Interviewer: What surface of the target does the binder cover?

Designer: The target is an SDR family NAD(P)-dependent oxidoreductase from Alphaproteobacteria. The 93-residue minibinder lays a strand along one of its strands and covers the neighboring helices and loops. All structures and binding effects here come from computation, not measurement.

Interviewer: The target sequence is MRGTHPLHYAALSARVGSISDNQLGGWYAYRASKAALNQLMRTLSIELARANPAACVASLHPGTVDTNLSRPFQANVPEQKLFSASYSASCLWQVLDGLDAQMTGGFFAYDGSPIPF

The starting binder is QITKVPVKNVDDSSLKVVKKIANALTGKDDGGGLYKKAPLYAVQVKKNKDGSDKEKIDAIAEAVDFHEEEDSKIIENDDDDDVVVVVVIIIKQ

Modelled complex:
């Protein structure tokens, strides 16, 4: 596990799971589910650091990704860029490449910027 | 009730980690989980092994598609009393 390639565990989360950034409200179940996932990944990072100090565990926000479901009918995201899954994946690949063990337990966006919990 | 999808190319040590996360949510190991459903997707990619970067990015894109589709169900579910967490894990080595 320790060769020249660090080990990453990354969960797909969402910015809406940030308690600190929450200004809009709404989406009770969705926001709660992402906050819970963030806590689980943070807990895993703490435990895994004891067993494998080279590992990095992170929660990642993949951006606003286009889906087939109801996007035109939800029309409340007017100027936000909508990513293809492929574009988001390429961004996430680069983020994972830049994460190291010192960053374990963090919450990051697709562009590598930290998101507050 | 957990609905699980197959994990892809995940070695045994990483599978143990993925199962730990899923079991914590549903309470399989402790009998008291908070979430009734935890749709699960896991994929492992290796940076300097077989496959091009495109293949690795495509594997991650499939995980992103699954994640967004399942999140959309949570957002649009208006009368379901189930509490759901979507678990999508990307393992990079």
């Amino acid at each position: 596990m320790r060769g020249t390639h660090p080990l990453h565990y990354a969960a797909l989360s969402a910015r809406v799971g940030s308690i600190s950034d929450n200004q809009l409200g709404g989406w009770y179940a969705y926001r709660a589910s992402k906050a819970a996932l963030n806590q689980l990944m943070r807990t895993l990072s703490i435990e895994l650091a004891r067993a494998n100090p080279a590992a990095c565990v992170a929660s990642l926000h993949p951006g606003t990704v286009d889906t087939n479901l109801s996007r035109p009918f939800q029309a409340n995201v007017p100027e936000q860029k909508l990513f293809s899954a492929s574009y988001s994946a390429s961004c996430l690949w680069q983020v994972l490449d830049g994460l190291d063990a010192q960053m374990t337990g963090g919450f990051f966006a697709y562009d590598g910027s930290p998101i507050p919990f | 009730q957990i609905t699980k999808v197959p994990v892809k190319n995940v070695d045994d040590s990483s599978l143990k980690v993925v199962k730990k996360i899923a079991n914590a949510l549903t309470g399989k190991d402790d009998g008291g989980g908070l979430y009734k459903k935890a749709p699960l997707y896991a994929v492992q990619v290796k940076k300097n092994k077989d496959g091009s970067d495109k293949e690795k990015i495509d594997a991650i894109a499939e995980a992103v598609d699954f994640h967004e589709e399942e999140d959309s169900k949570i957002i649009e579910n208006d009368d379901d009393d189930d509490v759901v967490v979507v678990v999508v894990i990307i393992i990079k080595q």

How does the P6I, S13E, V17T, E76A variant compare with this parent sequence in predicted affinity?

Designer: It is predicted to outperform it, and becomes the new parent. In the binder's first helix, T17 rests against target Y9 and L44 as valine did, while E13 still only grazes Y9. Binder positions 6 and 76 make no lasting contact, so the contacts leave the gain unexplained.

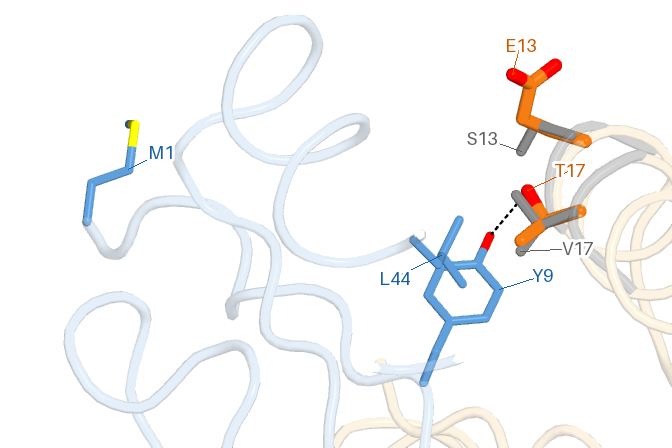
V17T and S13E near target M1, Y9 and L44, with old side chains gray, new ones orange and target residues blue. Only one of the repeated predictions is pictured each time, with dashes for its possible hydrogen bonds; the text counts only contacts that most of the models share.

Interviewer: How does H67A, V86W, Q93Y stack up against the parent sequence?

Designer: Roughly level in predicted binding, so the parent stays. In the binder's second helix, alanine 67 still touches target L12 but gives up histidine's hydrogen bonds to target K34 and the L12 backbone. Binder W86 and Y93 hardly engage. Those bonds look dispensable, though new contacts elsewhere may compensate.

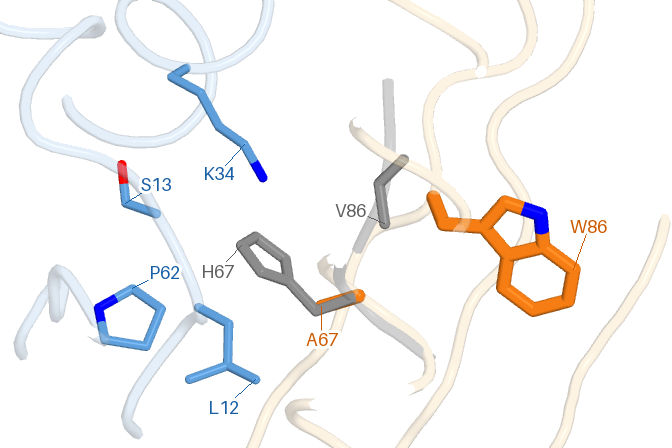
H67A and V86W with target L12, K34 and P62.

Interviewer: Is binding worse or better with I21A, K47L, I90V, I91W?

Designer: Far worse in the prediction, and the pose shifts. On the binder's last strand, position 90 loses its backbone hydrogen bond to target A10, while W91 pairs with target H8. Binder L47 cannot keep lysine's salt bridge to target D97, and binder S14 and T17 leave target Y9. No single mutation can be blamed.

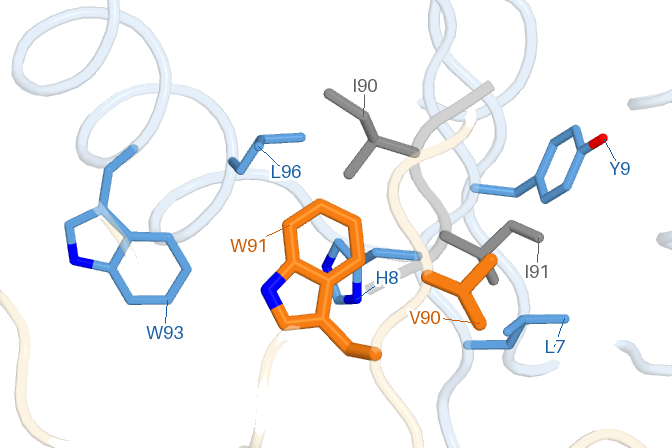
I91W and I90V near target H8, Y9 and W93, with the old binder laid onto the new pose.

Interviewer: Briefly: I21Q, V64F, I75R and binding?

Designer: They are predicted to impair it severely, leaving no reliable pose. Binder I21 lay against target L44, and binder I75 against target W27 and Y30; both turn polar. Phenylalanine may also crowd the spot where binder V64 met target V65 and A85.

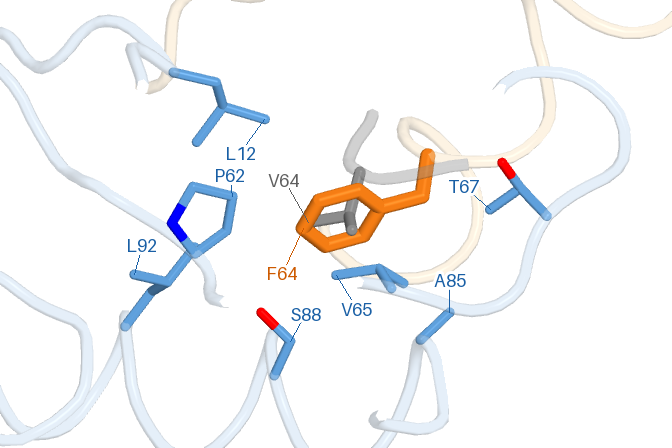
V64F with target L12, V65, A85 and L92.

Interviewer: Does binding get worse or better with K20L, A61Y, A63I, H67V?

Designer: Much worse, most likely, as no convincing complex is predicted. Binder K20 can no longer form its salt bridge with target E47. The second helix also gains bulk near target A85 and L12, and its two new beta-branched residues may weaken the helix itself.

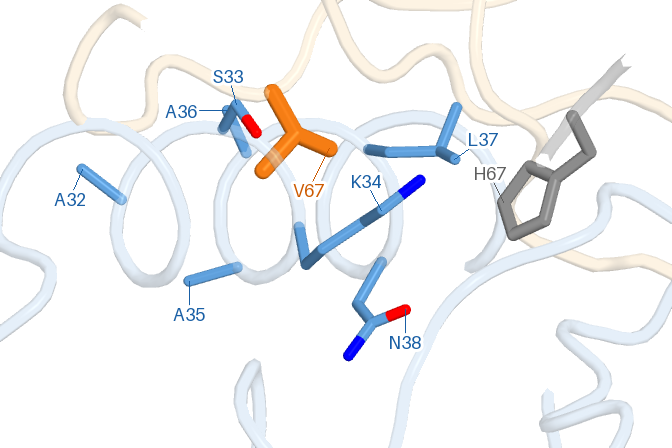
H67V near target S33, K34 and L37, with the variant laid onto the earlier pose.

Interviewer: Can you tell me whether L25V, I74L, I89R improves or worsens binding?

Designer: It worsens predicted binding greatly, and the placement becomes uncertain. Binder L25 and I74, which touched target L40 and Y30, stay hydrophobic. I suspect arginine more, since it brings a charge to where the binder's strand residue I89 met nonpolar target A11 and M41.

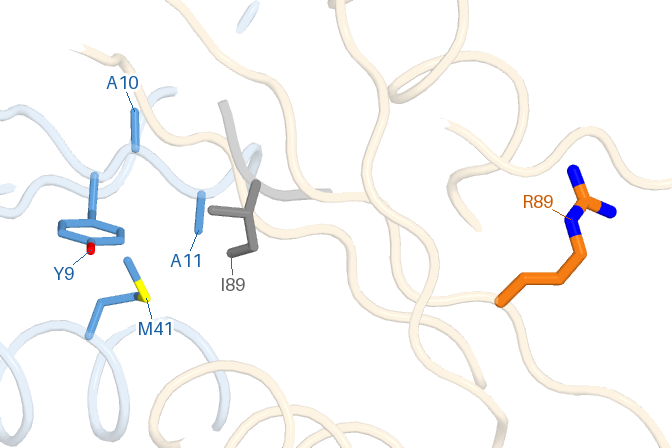
I89R near target A11 and M41, with the variant laid onto the earlier pose.

Interviewer: How does I57N, E68L, I75W, I90K compare with the parent in affinity?

Designer: It is predicted to fall far short, without a dependable pose. Binder I57 covered target A89, S90 and W93, and binder I90 covered target L12, so polar replacements plausibly spoil both patches. The other mutations alter contacts with target V65, T67, W27 and Y30, which blurs the cause.

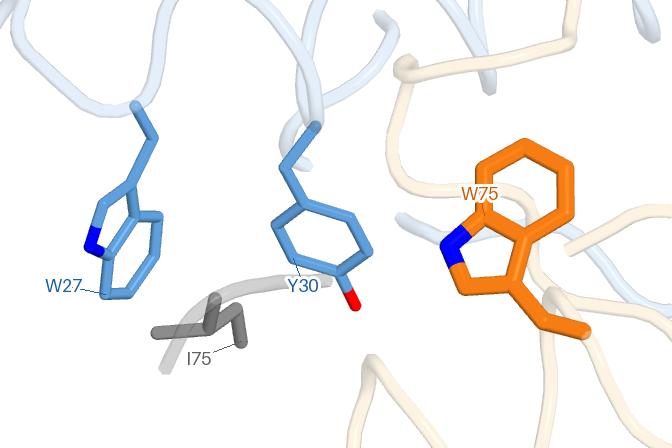
I75W near target W27 and Y30, with the variant laid onto the earlier pose.

Interviewer: How does V64I, D65S, I75T, I89L stack up?

Designer: About level in the prediction, so it is not kept. Binder I64 reaches beyond target V65 and A85 to L12, S88, A89 and L92. Binder T75 and L89 keep their predecessors' partners, and S65 stays peripheral. The wider packing brings no net gain in this combination.

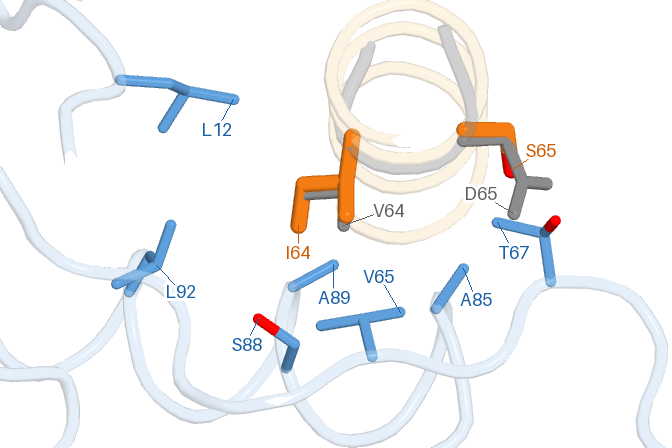
V64I and D65S with target L12, V65, A85 and L92.

Interviewer: Is binding worse or better with S14G, Y35F, I57P, I89Y?

Designer: Far worse by prediction, with no trustworthy pose. Glycine removes binder S14's hydrogen bond to target Y9, and proline replaces the binder isoleucine against target W93. Both residues tend to destabilize helices. Tyrosine may also be too large beside target A11 and M41.

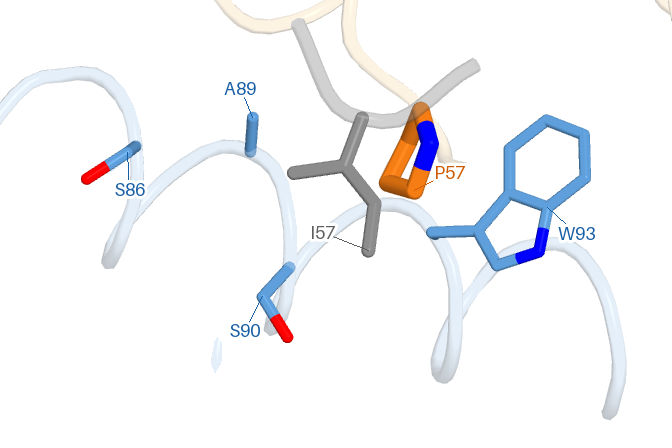
I57P with target A89, S90 and W93.

Interviewer: Briefly: V45K, H67E, V88P?

Designer: They sharply impair predicted binding, and no clear pose emerges. Binder V88 paired its backbone with target L12, and proline has no amide hydrogen to donate to a sheet. Charges also replace binder V45 against target W93 and binder H67 against target L12. Any of these could contribute.

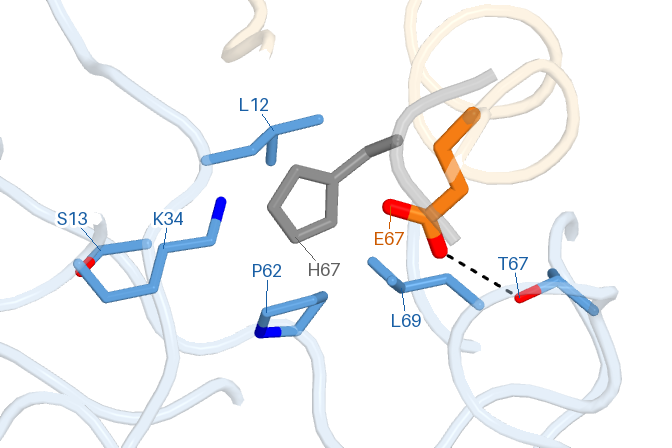
H67E with target L12, K34 and P62.

Interviewer: Does binding get worse or better with K56H, A63Y, D71I?

Designer: Most likely neither, the predictions say, and the parent stands. Binder I71 still leans on target Y30 but loses aspartate's hydrogen bond to it and the salt bridge to target K34. Binder H56 stays on target W93, and Y63 only brushes target L12. The polar links at binder position 71 seem replaceable.

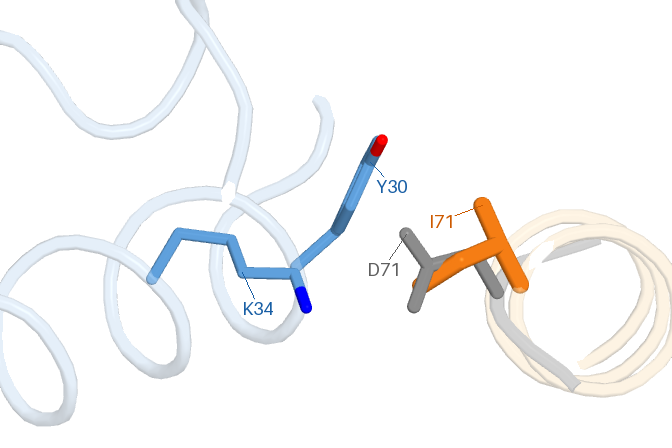
D71I with target Y30 and K34.

Interviewer: Does K20N, A24V, K47Y, V86F improve or worsen binding?

Designer: It worsens it greatly in the model. Binder positions 20 and 47 lose their salt bridges to target E47 and D97, although binder Y47 settles against target W93. Binder V24 leaves target L40, F86 remains marginal, and the first helix lets go of target Y9. Those losses together plausibly explain the drop.

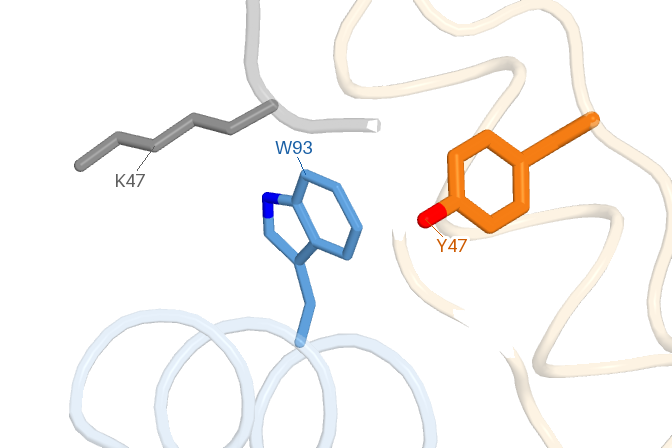
K47Y beside target W93, with the old binder laid onto the new pose.

Interviewer: How does Y35F, D53E, D65E compare with the parent?

Designer: Its predicted affinity matches closely, so nothing carries forward. In the binder's loops, F35 touches target S33 and A36 without needing a hydroxyl, and the longer E53 hydrogen-bonds to target W93. Binder E65 now rests on target A85. These added contacts yield no clear benefit.

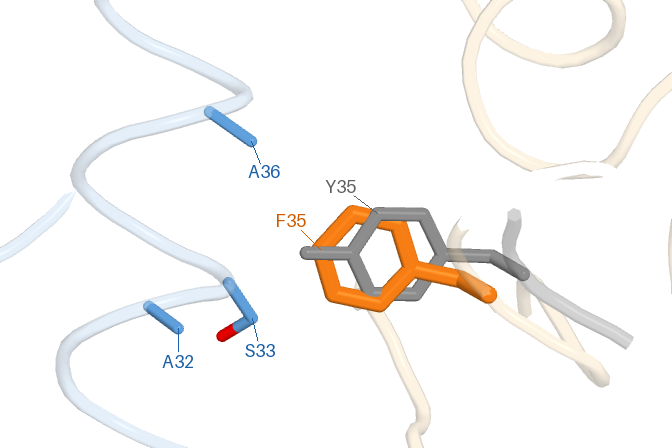
Y35F with target A32, S33 and A36.

Interviewer: How does S14D, A61Y, D65E, I74Y stack up?

Designer: Behind the parent in predicted binding. Binder D14 keeps the hydrogen bond to target Y9, and E65 barely engages. Binder Y61 spreads from target A85 to S86, and Y74 from target Y30 to A29, while binder I21 loses target L44. The bulky rings may disturb the fit despite touching more.

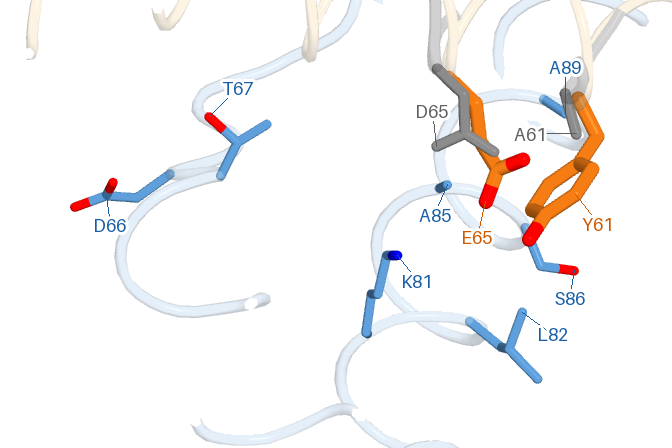
A61Y and D65E with target L82, A85 and S86.

Interviewer: Is binding worse or better with T17K, L25N, E69Y, I90V?

Designer: Far worse, as modelled, with no settled pose. Binder T17 sat against target Y9 and L44, and binder L25 against target L40. A long charged chain and a polar amide probably suit that greasy face poorly. The binder also loses some bulk over target L12 and gains a ring near target L69.

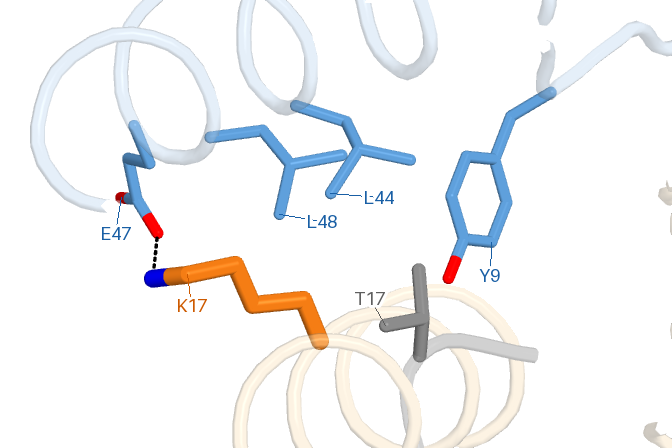
T17K with target Y9, L44 and E47.

Interviewer: Briefly: S14D, V64I, K92R?

Designer: They improve predicted binding, and this becomes the parent. Binder I64 again fills out the site lined by target L12, V65, A85, S88, A89 and L92, and binder D14 hydrogen-bonds to target Y9. Binder R92 lies on target L7, giving up lysine's contacts with target H8, W93, L96 and D97. Fuller packing may help, but V64I and S14D each appeared earlier without a gain, so the credit stays with the combination.

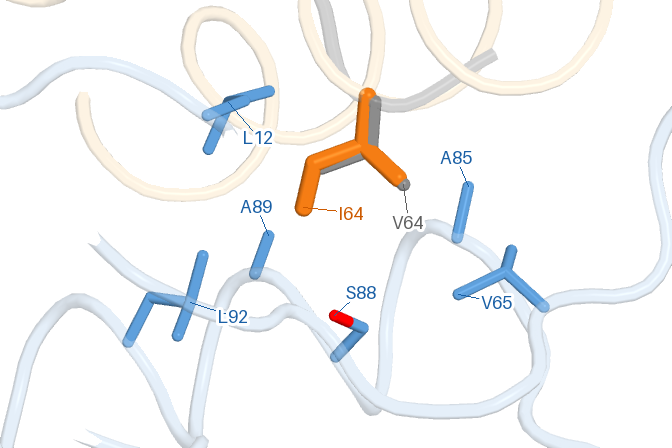
V64I with target L12, V65, A85, S88, A89 and L92.

Interviewer: Does binding get worse or better with I64Y, V83F, V88A?

Designer: Much worse, most likely, since the prediction finds no credible pose. Binder V83 and V88 scarcely touch the target in this parent, though changing them could unsettle their strand. Tyrosine at binder position 64 may overfill the site by target L12 and L92, echoing the phenylalanine variant.

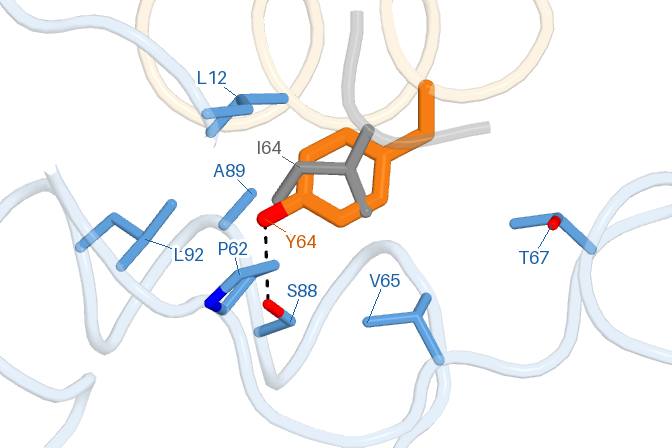
I64Y with target L12, V65, S88 and L92.

Interviewer: Does K47P, I64L, E68K improve or worsen binding?

Designer: It worsens predicted binding greatly. Binder P47 loses both target W93 and the D97 salt bridge, and binder D53 also leaves W93. Binder L64 gains target P62 but loses V65 and A85, while binder K68, its charge reversed, trades target V65 for S70. Loosening around both sites may account for it.

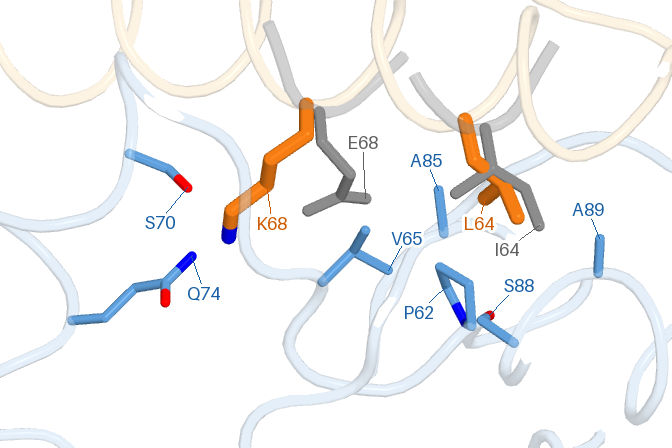
I64L and E68K with target P62, V65, S70 and A85.

Interviewer: Which design comes out best overall?

Designer: The one carrying P6I, S13E, S14D, V17T, V64I, E76A and K92R. It is predicted to bind far better than the start, with a confidently modelled interface.

Its sequence is QITKVIVKNVDDEDLKTVKKIANALTGKDDGGGLYKKAPLYAVQVKKNKDGSDKEKIDAIAEAIDFHEEEDSKIIANDDDDDVVVVVVIIIRQ

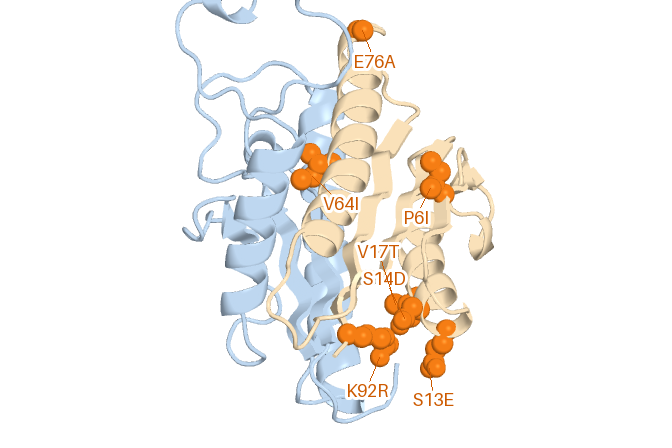
The final complex, with the target pale blue, the binder pale orange and side chains that differ from the start as orange spheres.

Interviewer: So what does this target want from a binder?

Designer: The predictions favor a paired strand flanked by hydrophobic packing. In the best design, the backbones of binder V87, I89 and I91 pair with target L12, A10 and H8, a register one residue away from the start. Binder V45, I57 and I60 cover target W93, and isoleucine at binder position 64 suits the site near target L12 and L92.

On the first helix, they favor serine or aspartate at 14 to hydrogen-bond with target Y9, a compact residue at 17, and aliphatic ones at 21 and 25 over target L40. Binder lysines 20 and 47, facing target E47 and D97, look worth keeping, as every variant replacing either fares far worse. The side-chain hydrogen bonds of binder H67 and D71 seem more negotiable.

The predictions disfavor aromatics at binder position 64, prolines at the interface, and charges on the nonpolar patches. Because the mutations come in groups, each of these preferences remains an inference.